# Binder design review: VH/VL mutations against a winged helix protein

Target, a winged helix DNA-binding domain-containing protein: MPDPGLDPVIHTEARLRVVSALSALGRGDRISFPRLQQLLDMTAGNLSTHLRRLEEADYVTITKTHEGRTPATYVELSDTGRAALDRYTRALRALLGGQL

Starting design, an antibody Fv: VH: QVQLQETGGGLVQPGGSMKISCVTSGFTLSDSIMSWVRQSPGKGLEWVAEIFNKKYGYTTYYAPSVKGRFTVSRDDSQNMVYLQMNNLRAEDTGIYYCAQEDEDEAYLKYWGQGTTVTVSS VL: DIVLTQTPLTLPVSPGQRATISCRASQSLLIDGRIFFNWYQQKPGQPPKLLVHAVSSLASGVPARFSGSGSGTDFTLTIHPVEPEDFATYYCQQNDPDTATFGGGTKLEIK

Computed backbone of the complex, before any changes:
């Protein structure tokens, strides 16, 4: 039986910081890519790579749109991603011996 | 393998009309935002018009110098983009390029070879 | 109404040297944390070719001797070392919500 362990998509410093920041938004709220980049102090390339991994897992929803002629990209935590973060948090608590 | 080829340029009198075309291949036109850019001798490059794809409602945008006189359109089923130019002026003379615009970064990724429009008596 | 002013208009250099091309915008190009600013290369008889997008991102296939930098209103394209195939005209471009505009061009010439 495989070790159920910590979700490897979430269990990196970078992606944990991403999903944690997104989870702090209200349900249905989203954040622009540049503001998320600034909040996390990541390069655009680094953040883009981690968002791609999270999107492949269906943990984030990336919305690409235009404000007039100007491209805009918004990110939000999906319902699947929120559930995955909850499971990750429970698994982490269990690994650390229970209560935080 | 991305190819853009402009056609339909030539000589036209001031006040006249002309329609130029861009034949596309090697990419899915219906997924692409397309632009027209012109270049005149000694003036350099000038953005002219932009047409969005179905995802963005086929919205069009024009430079102030051509708004009201030029109309950009597309036929995705035939891999064609068009520029209808009316009430042409001498300052509209130049090489007209079609270009594929990047959806996320709004840069002009691939350019055609251009077609020359000359507005002269 | 954003004007891009390129300097110099003509830049004589020898192969192996560093070339620095400047582009100044008449107002800040920052839009919600992003700057839509690009560089293109054009050789005679050819259409422009994308070199740099998003200020500093090299387009696919562009050699590492090209670099873009800048912020706000001041932008730079650097070529080091200059190779014989780099002699061409270089244009900056911004993509404002209302209009896109290009700089007047900088012709890189063999010294």

Everything below, structures and outcomes alike, comes from computational models; no effect described here has been checked at the bench. Residues are numbered sequentially along each chain.

## VL D32→Y with VL D98→F

This design, carrying D32→Y in CDR-L1 and D98→F in CDR-L3, was a far poorer predicted binder than the starting design, which stayed as the working design. Beforehand, VL D32 only grazed target P34, and VL D98 only grazed target R69. The double mutant could not be placed on the target with confidence, so its new contacts cannot be read. Both mutations swapped a small acid for a bulky aromatic ring, and crowding is a possible reason. The pair does not show which ring mattered more.

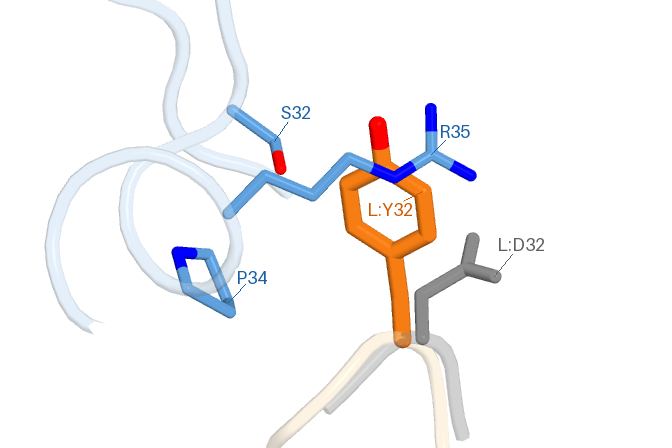
VL D32→Y near target S32, P34 and R35, with the old side chain gray, the new one orange and the target's residues blue; the variant is laid onto the earlier design's pose. Throughout, dashed lines are the polar contacts of just the one model drawn; the text follows the consensus of the predictions, so the two can differ.

## VL S57→T with VL D96→S

With S57→T in CDR-L2 and D96→S in CDR-L3, the design came out ahead in the prediction and became the working design. VL residue 57 had no steady target contact before or after. At VL 96, the hydrogen bond to target R69 came from the backbone, so it survived the loss of the acid. Elsewhere, the side chain of VH Y61 gained a hydrogen bond to the backbone of target G68, VH E101 formed a salt bridge with target R69, and VL D32 hydrogen-bonded to target S32. These added polar contacts may account for the gain, though neither mutation made them directly.

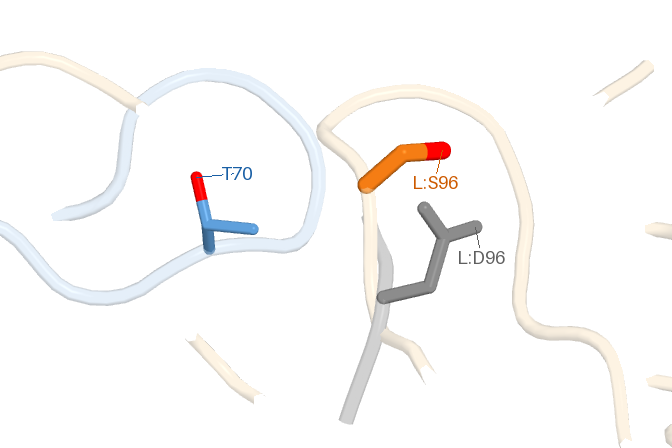
VL D96→S, shown with target T70.

## VH E101→L with VH L108→F

These two CDR-H3 mutations together gave a better predicted binder, and both were carried forward. That is surprising from the contacts alone: VH E101 gave up its salt bridge with target R69, leaving VH L101 in only slight contact there, and VH D104 lost its salt bridge with target K64. VH residue 108 touched nothing steadily in either version. In return, VH Y56 gained a hydrogen bond to target H66, and VH E103 packed against the same histidine. Those gains do not clearly outweigh the losses, so the reason remains open.

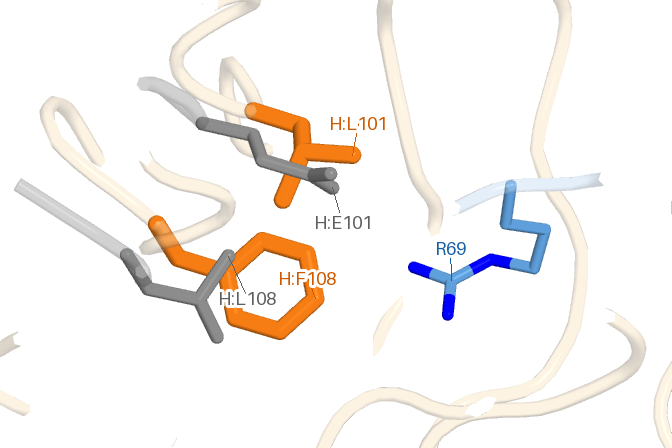
VH E101→L and VH L108→F, shown with target R69.

## VH E50→W with VH D104→I

Predicted to be very harmful, this pair was dropped. VH E50, in CDR-H2, had held a salt bridge with target R69, while VH D104, in CDR-H3, was just touching target K64 and P71. The variant had no reliable modelled placement. Tryptophan cannot replace glutamate's negative charge opposite an arginine, which probably contributed, but VH D104→I changed at the same time and its share is unknown.

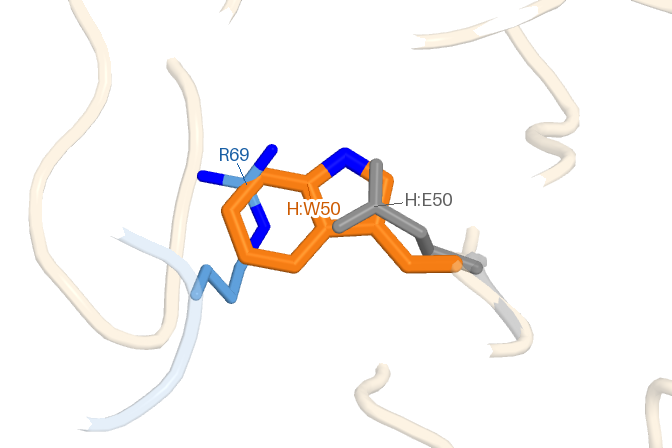
VH E50→W near target R69, with the variant laid onto the earlier design's pose.

## VL G33→L

This single CDR-L1 mutation was predicted to be helpful, and the working design took it on. VL G33, with no side chain to offer, had merely brushed target P34. VL L33 packed against target P34, R35 and Q38, all on a helix. Two contacts with target H66 disappeared: the hydrogen bond from VH Y56 and the packing of VH E103. The likeliest reason for the net gain is the new nonpolar surface that leucine laid against the helix.

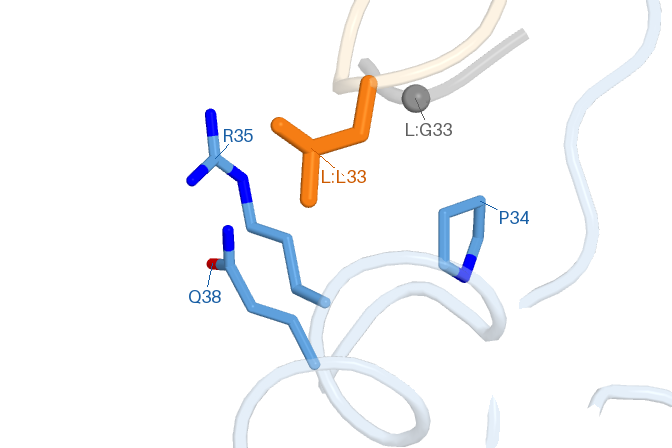
VL G33→L, shown with target P34, R35 and Q38.

## VL S96→Q with VL A100→D

The design with these two CDR-L3 mutations fell far behind the working design, which was kept. Yet the contacts look respectable. VL Q96 retained the backbone hydrogen bond to target R69, and VL D100 went from a slight touch to a salt bridge with that arginine. Nearby, VL N95 exchanged its hydrogen bond with target R69 for one with target T70. Nothing here explains so large a drop; an extra salt bridge was evidently not enough to secure a good prediction.

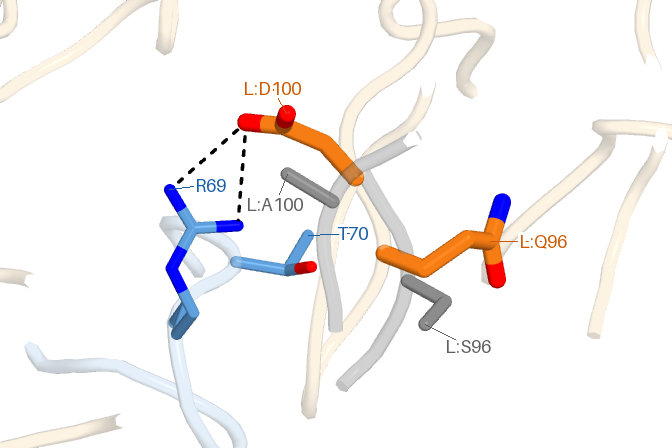
VL S96→Q and VL A100→D, shown with target R69 and T70.

## VL N95→S with VL D98→E

Here the prediction barely moved: the pair looked harmless, and the working design stayed as it was. VL N95 lost its hydrogen bond to target R69, and the smaller VL S95 made only light contact with target R69 and T70. VL E98 kept the acid's charge and the same slight touch on target R69. The mildness of both swaps, polar for polar and acid for acid, fits the flat result.

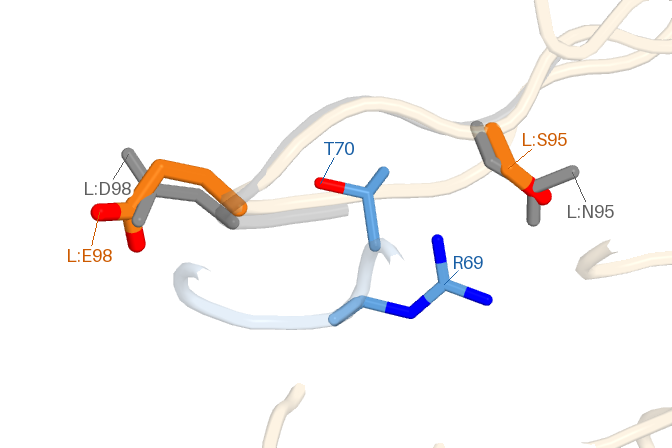
VL N95→S and VL D98→E, shown with target R69 and T70.

## VL S96→N with VL A100→V

Another pair at VL 96 and 100 proved a far poorer predicted binder, and neither mutation was kept. VL N96 still made its backbone hydrogen bond to target R69, and VL V100 still only skimmed that residue. The losses were on the heavy chain: VH W47 no longer packed on target R69, and VH Y61 lost both its packing and its hydrogen bond at target G68. New contacts from VH K55, VH Y56 and VH E103 to target K64 and H66 did not make up for this. The larger side chains may have shifted how the two chains sat on the target, but the pair cannot say which one was responsible.

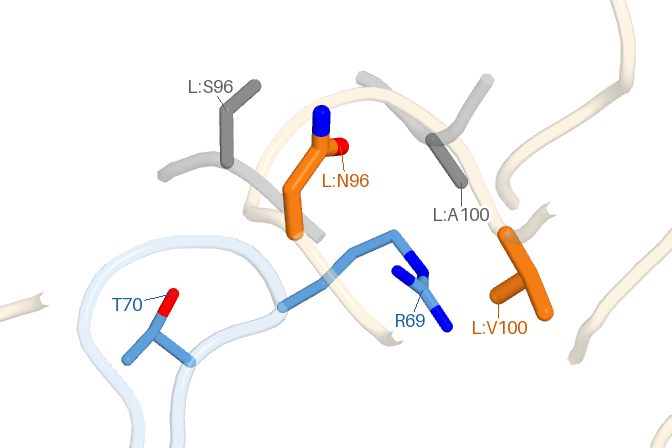
VL S96→N and VL A100→V, shown with target R69 and T70.

## VH Y56→N with VH E103→Y

Together these mutations left the prediction about level, and the working design was retained. VH Y56, in CDR-H2, had packed on target T65 and H66; VH N56 scarcely reached target T65. In CDR-H3, VH Y103 kept the backbone hydrogen bond to target H66 and added packing on it. One aromatic ring was lost beside the histidine and another gained, which may be why the changes balanced.

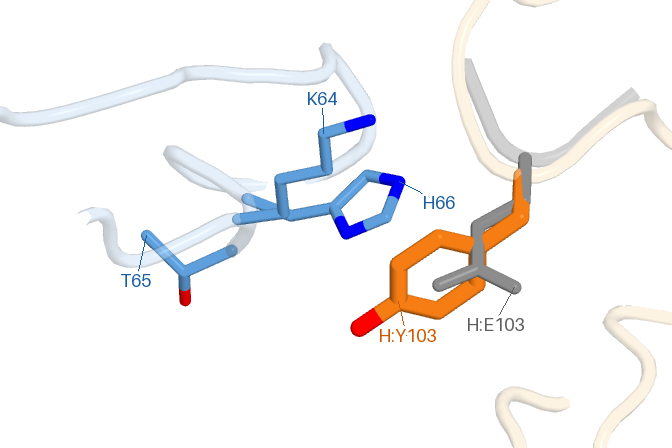
VH E103→Y, shown with target K64, T65 and H66.

## VL P97→L

On its own, this CDR-L3 mutation was predicted to be very harmful, so the proline stayed. VL P97 had shared a backbone-to-backbone hydrogen bond with target R69; VL L97 merely touched that residue. The backbone hydrogen bonds from VL S96 and VL T99 to target R69 vanished too. VH K55 and VH Y56 picked up hydrogen bonds at target K64 and H66, without rescuing the design. Proline restricts the backbone, so its loss may have let the loop leave the shape that those bonds required.

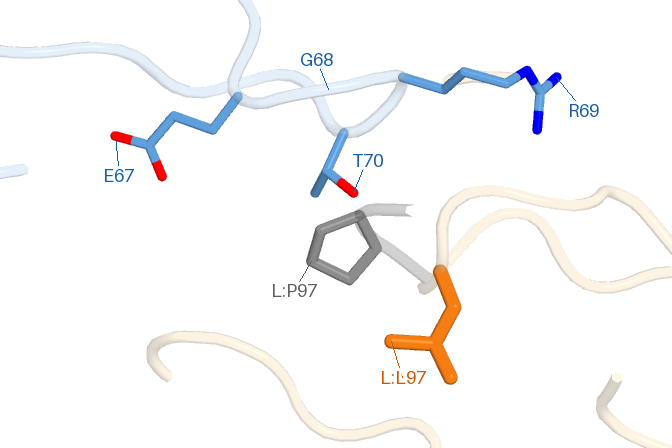
VL P97→L, shown with target E67, G68, R69 and T70.

## VH D104→T with VL F36→V

This design came out far behind in the prediction and was set aside. VH D104 had formed a salt bridge with target K64, which the uncharged VH T104 could not. VL F36, in CDR-L1, had packed on target T70 and P71, whereas VL V36 had no steady contact. VL R34 also moved from packing on target P34 to hydrogen-bonding with the backbone of target P71. Lost charge pairing and lost aromatic surface are both plausible causes, and the pair does not separate them.

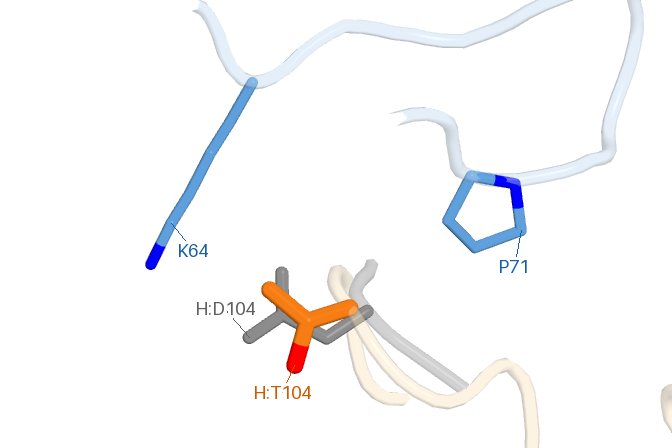
VH D104→T, shown with target K64 and P71.

## VH F52→D with VH E103→R

A far poorer predicted binder resulted from this pair, and the working design stood. VH F52, in CDR-H2, had packed on target H66 and R69; VH D52 only brushed target G68. VH R103 packed on target H66 but lost the backbone hydrogen bond that VH E103 had made there. VH Y56 stopped packing on target T65, while VH E50 gained packing on target R69. Replacing an aromatic ring with a small charged group probably cost useful surface, though VH E103→R may share the blame.

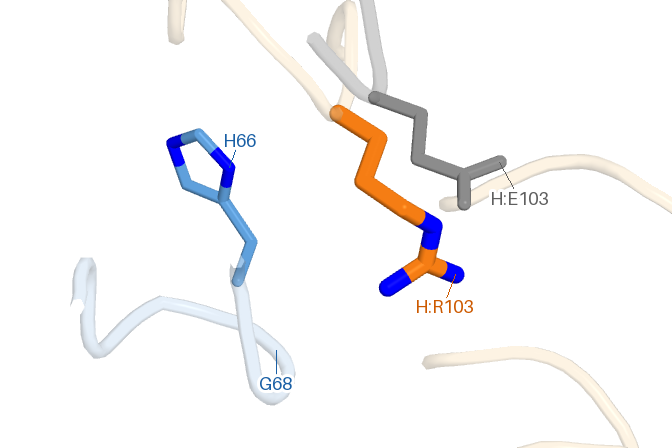
VH E103→R near target H66 and G68, with the old binder laid onto the new pose.

## VL D32→I

Tested alone, this CDR-L1 mutation was predicted to be harmful and was not adopted. VL D32 had hydrogen-bonded to target S32 and both packed on and formed a salt bridge with target R35. VL I32 packed on target E67 instead, and VL L33 lost its contact with target Q38. Isoleucine has no charge to pair with arginine, which is the simplest explanation.

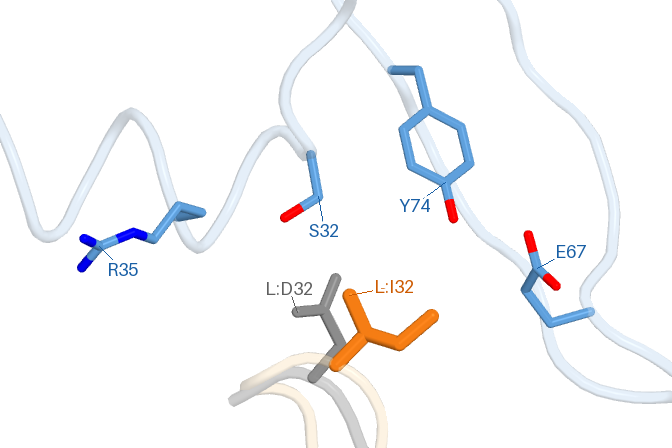
VL D32→I, shown with target S32, R35, E67 and Y74.

## VH L101→F with VH D104→L

The prediction showed no real change for this CDR-H3 pair, and the working design was left alone. VH F101 packed on target R69, where VH L101 had made only slight contact. VH L104 gave up the salt bridge with target K64 for a faint touch on target P71, while VH E103 gained packing on target H66. The added packing may have offset the lost charge pair.

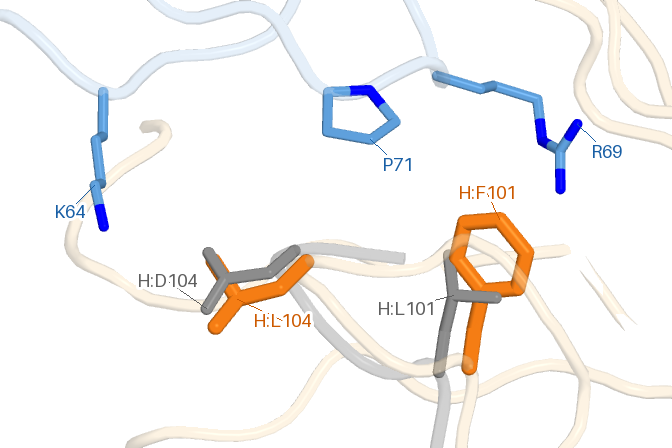
VH L101→F and VH D104→L, shown with target K64, R69 and P71.

## VH E103→R with VL P97→A

This combination was a poorer predicted binder, and neither mutation was carried forward. VH R103 kept the backbone hydrogen bond to target H66. VL A97 lost the backbone pairing with target R69, and the backbone hydrogen bonds from VL S96 and VL T99 went with it. VL D98 formed two new hydrogen bonds to target R69, which did not restore the prediction. As with leucine at VL 97, losing proline's restraint may have disturbed the loop, but VH E103→R could also have contributed.

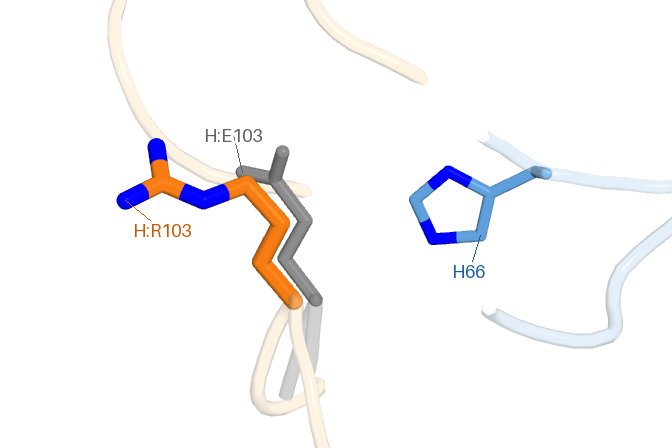
VH E103→R, shown with target H66.

## The final design

The best design carried VL S57→T, VL D96→S, VH E101→L, VH L108→F and VL G33→L, and was a far better predicted binder than the starting design. Confidence in its modelled interface was moderate.

Final design: VH: QVQLQETGGGLVQPGGSMKISCVTSGFTLSDSIMSWVRQSPGKGLEWVAEIFNKKYGYTTYYAPSVKGRFTVSRDDSQNMVYLQMNNLRAEDTGIYYCAQLDEDEAYFKYWGQGTTVTVSS VL: DIVLTQTPLTLPVSPGQRATISCRASQSLLIDLRIFFNWYQQKPGQPPKLLVHAVSTLASGVPARFSGSGSGTDFTLTIHPVEPEDFATYYCQQNSPDTATFGGGTKLEIK

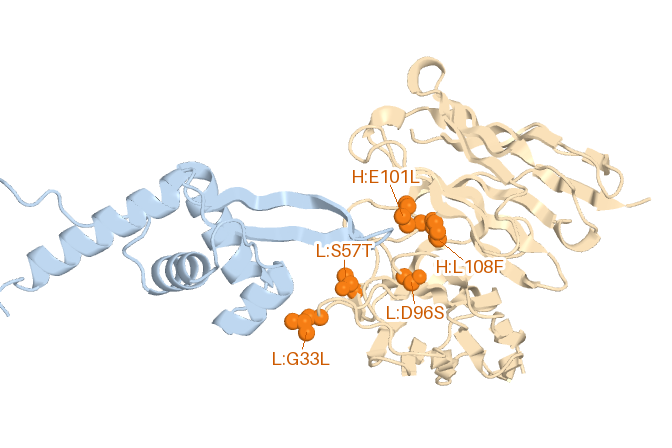
The whole final complex, with the target pale blue, the binder pale orange and the side chains that differ from the start shown as orange spheres.

## What this target wants from a binder

The predictions favor a light chain that meets target R69 with the backbone of CDR-L3. Proline at VL 97 is the clearest requirement: leucine alone was very harmful, and alanine appeared in a poorer pair. Serine is the safest choice at VL 96, since both larger polar replacements appeared in much poorer designs, always alongside a change at VL 100.

In CDR-L1, the predictions favor leucine at VL 33 against the helix at target P34, R35 and Q38, and an acid at VL 32 to pair with target R35. Phenylalanine at VL 36, packing on target T70 and P71, is worth keeping, though its loss was tested only in a pair.

On the heavy chain, VH E50 suits the positive charge of target R69, and aromatic side chains suit the area around target H66. VH F52 looks valuable there, while VH Y56 may be replaceable if VH 103 supplies a ring. Arginine at VH 103 is best avoided, as both designs carrying it fell behind. VH D104 pairs with target K64, but leucine was tolerated beside VH F101, so that salt bridge may be dispensable.

Finally, more charge around target R69 is not a dependable route to improvement: designs improved while losing acids at VL 96 and VH 101, and a new salt bridge from VL 100 accompanied a much poorer prediction.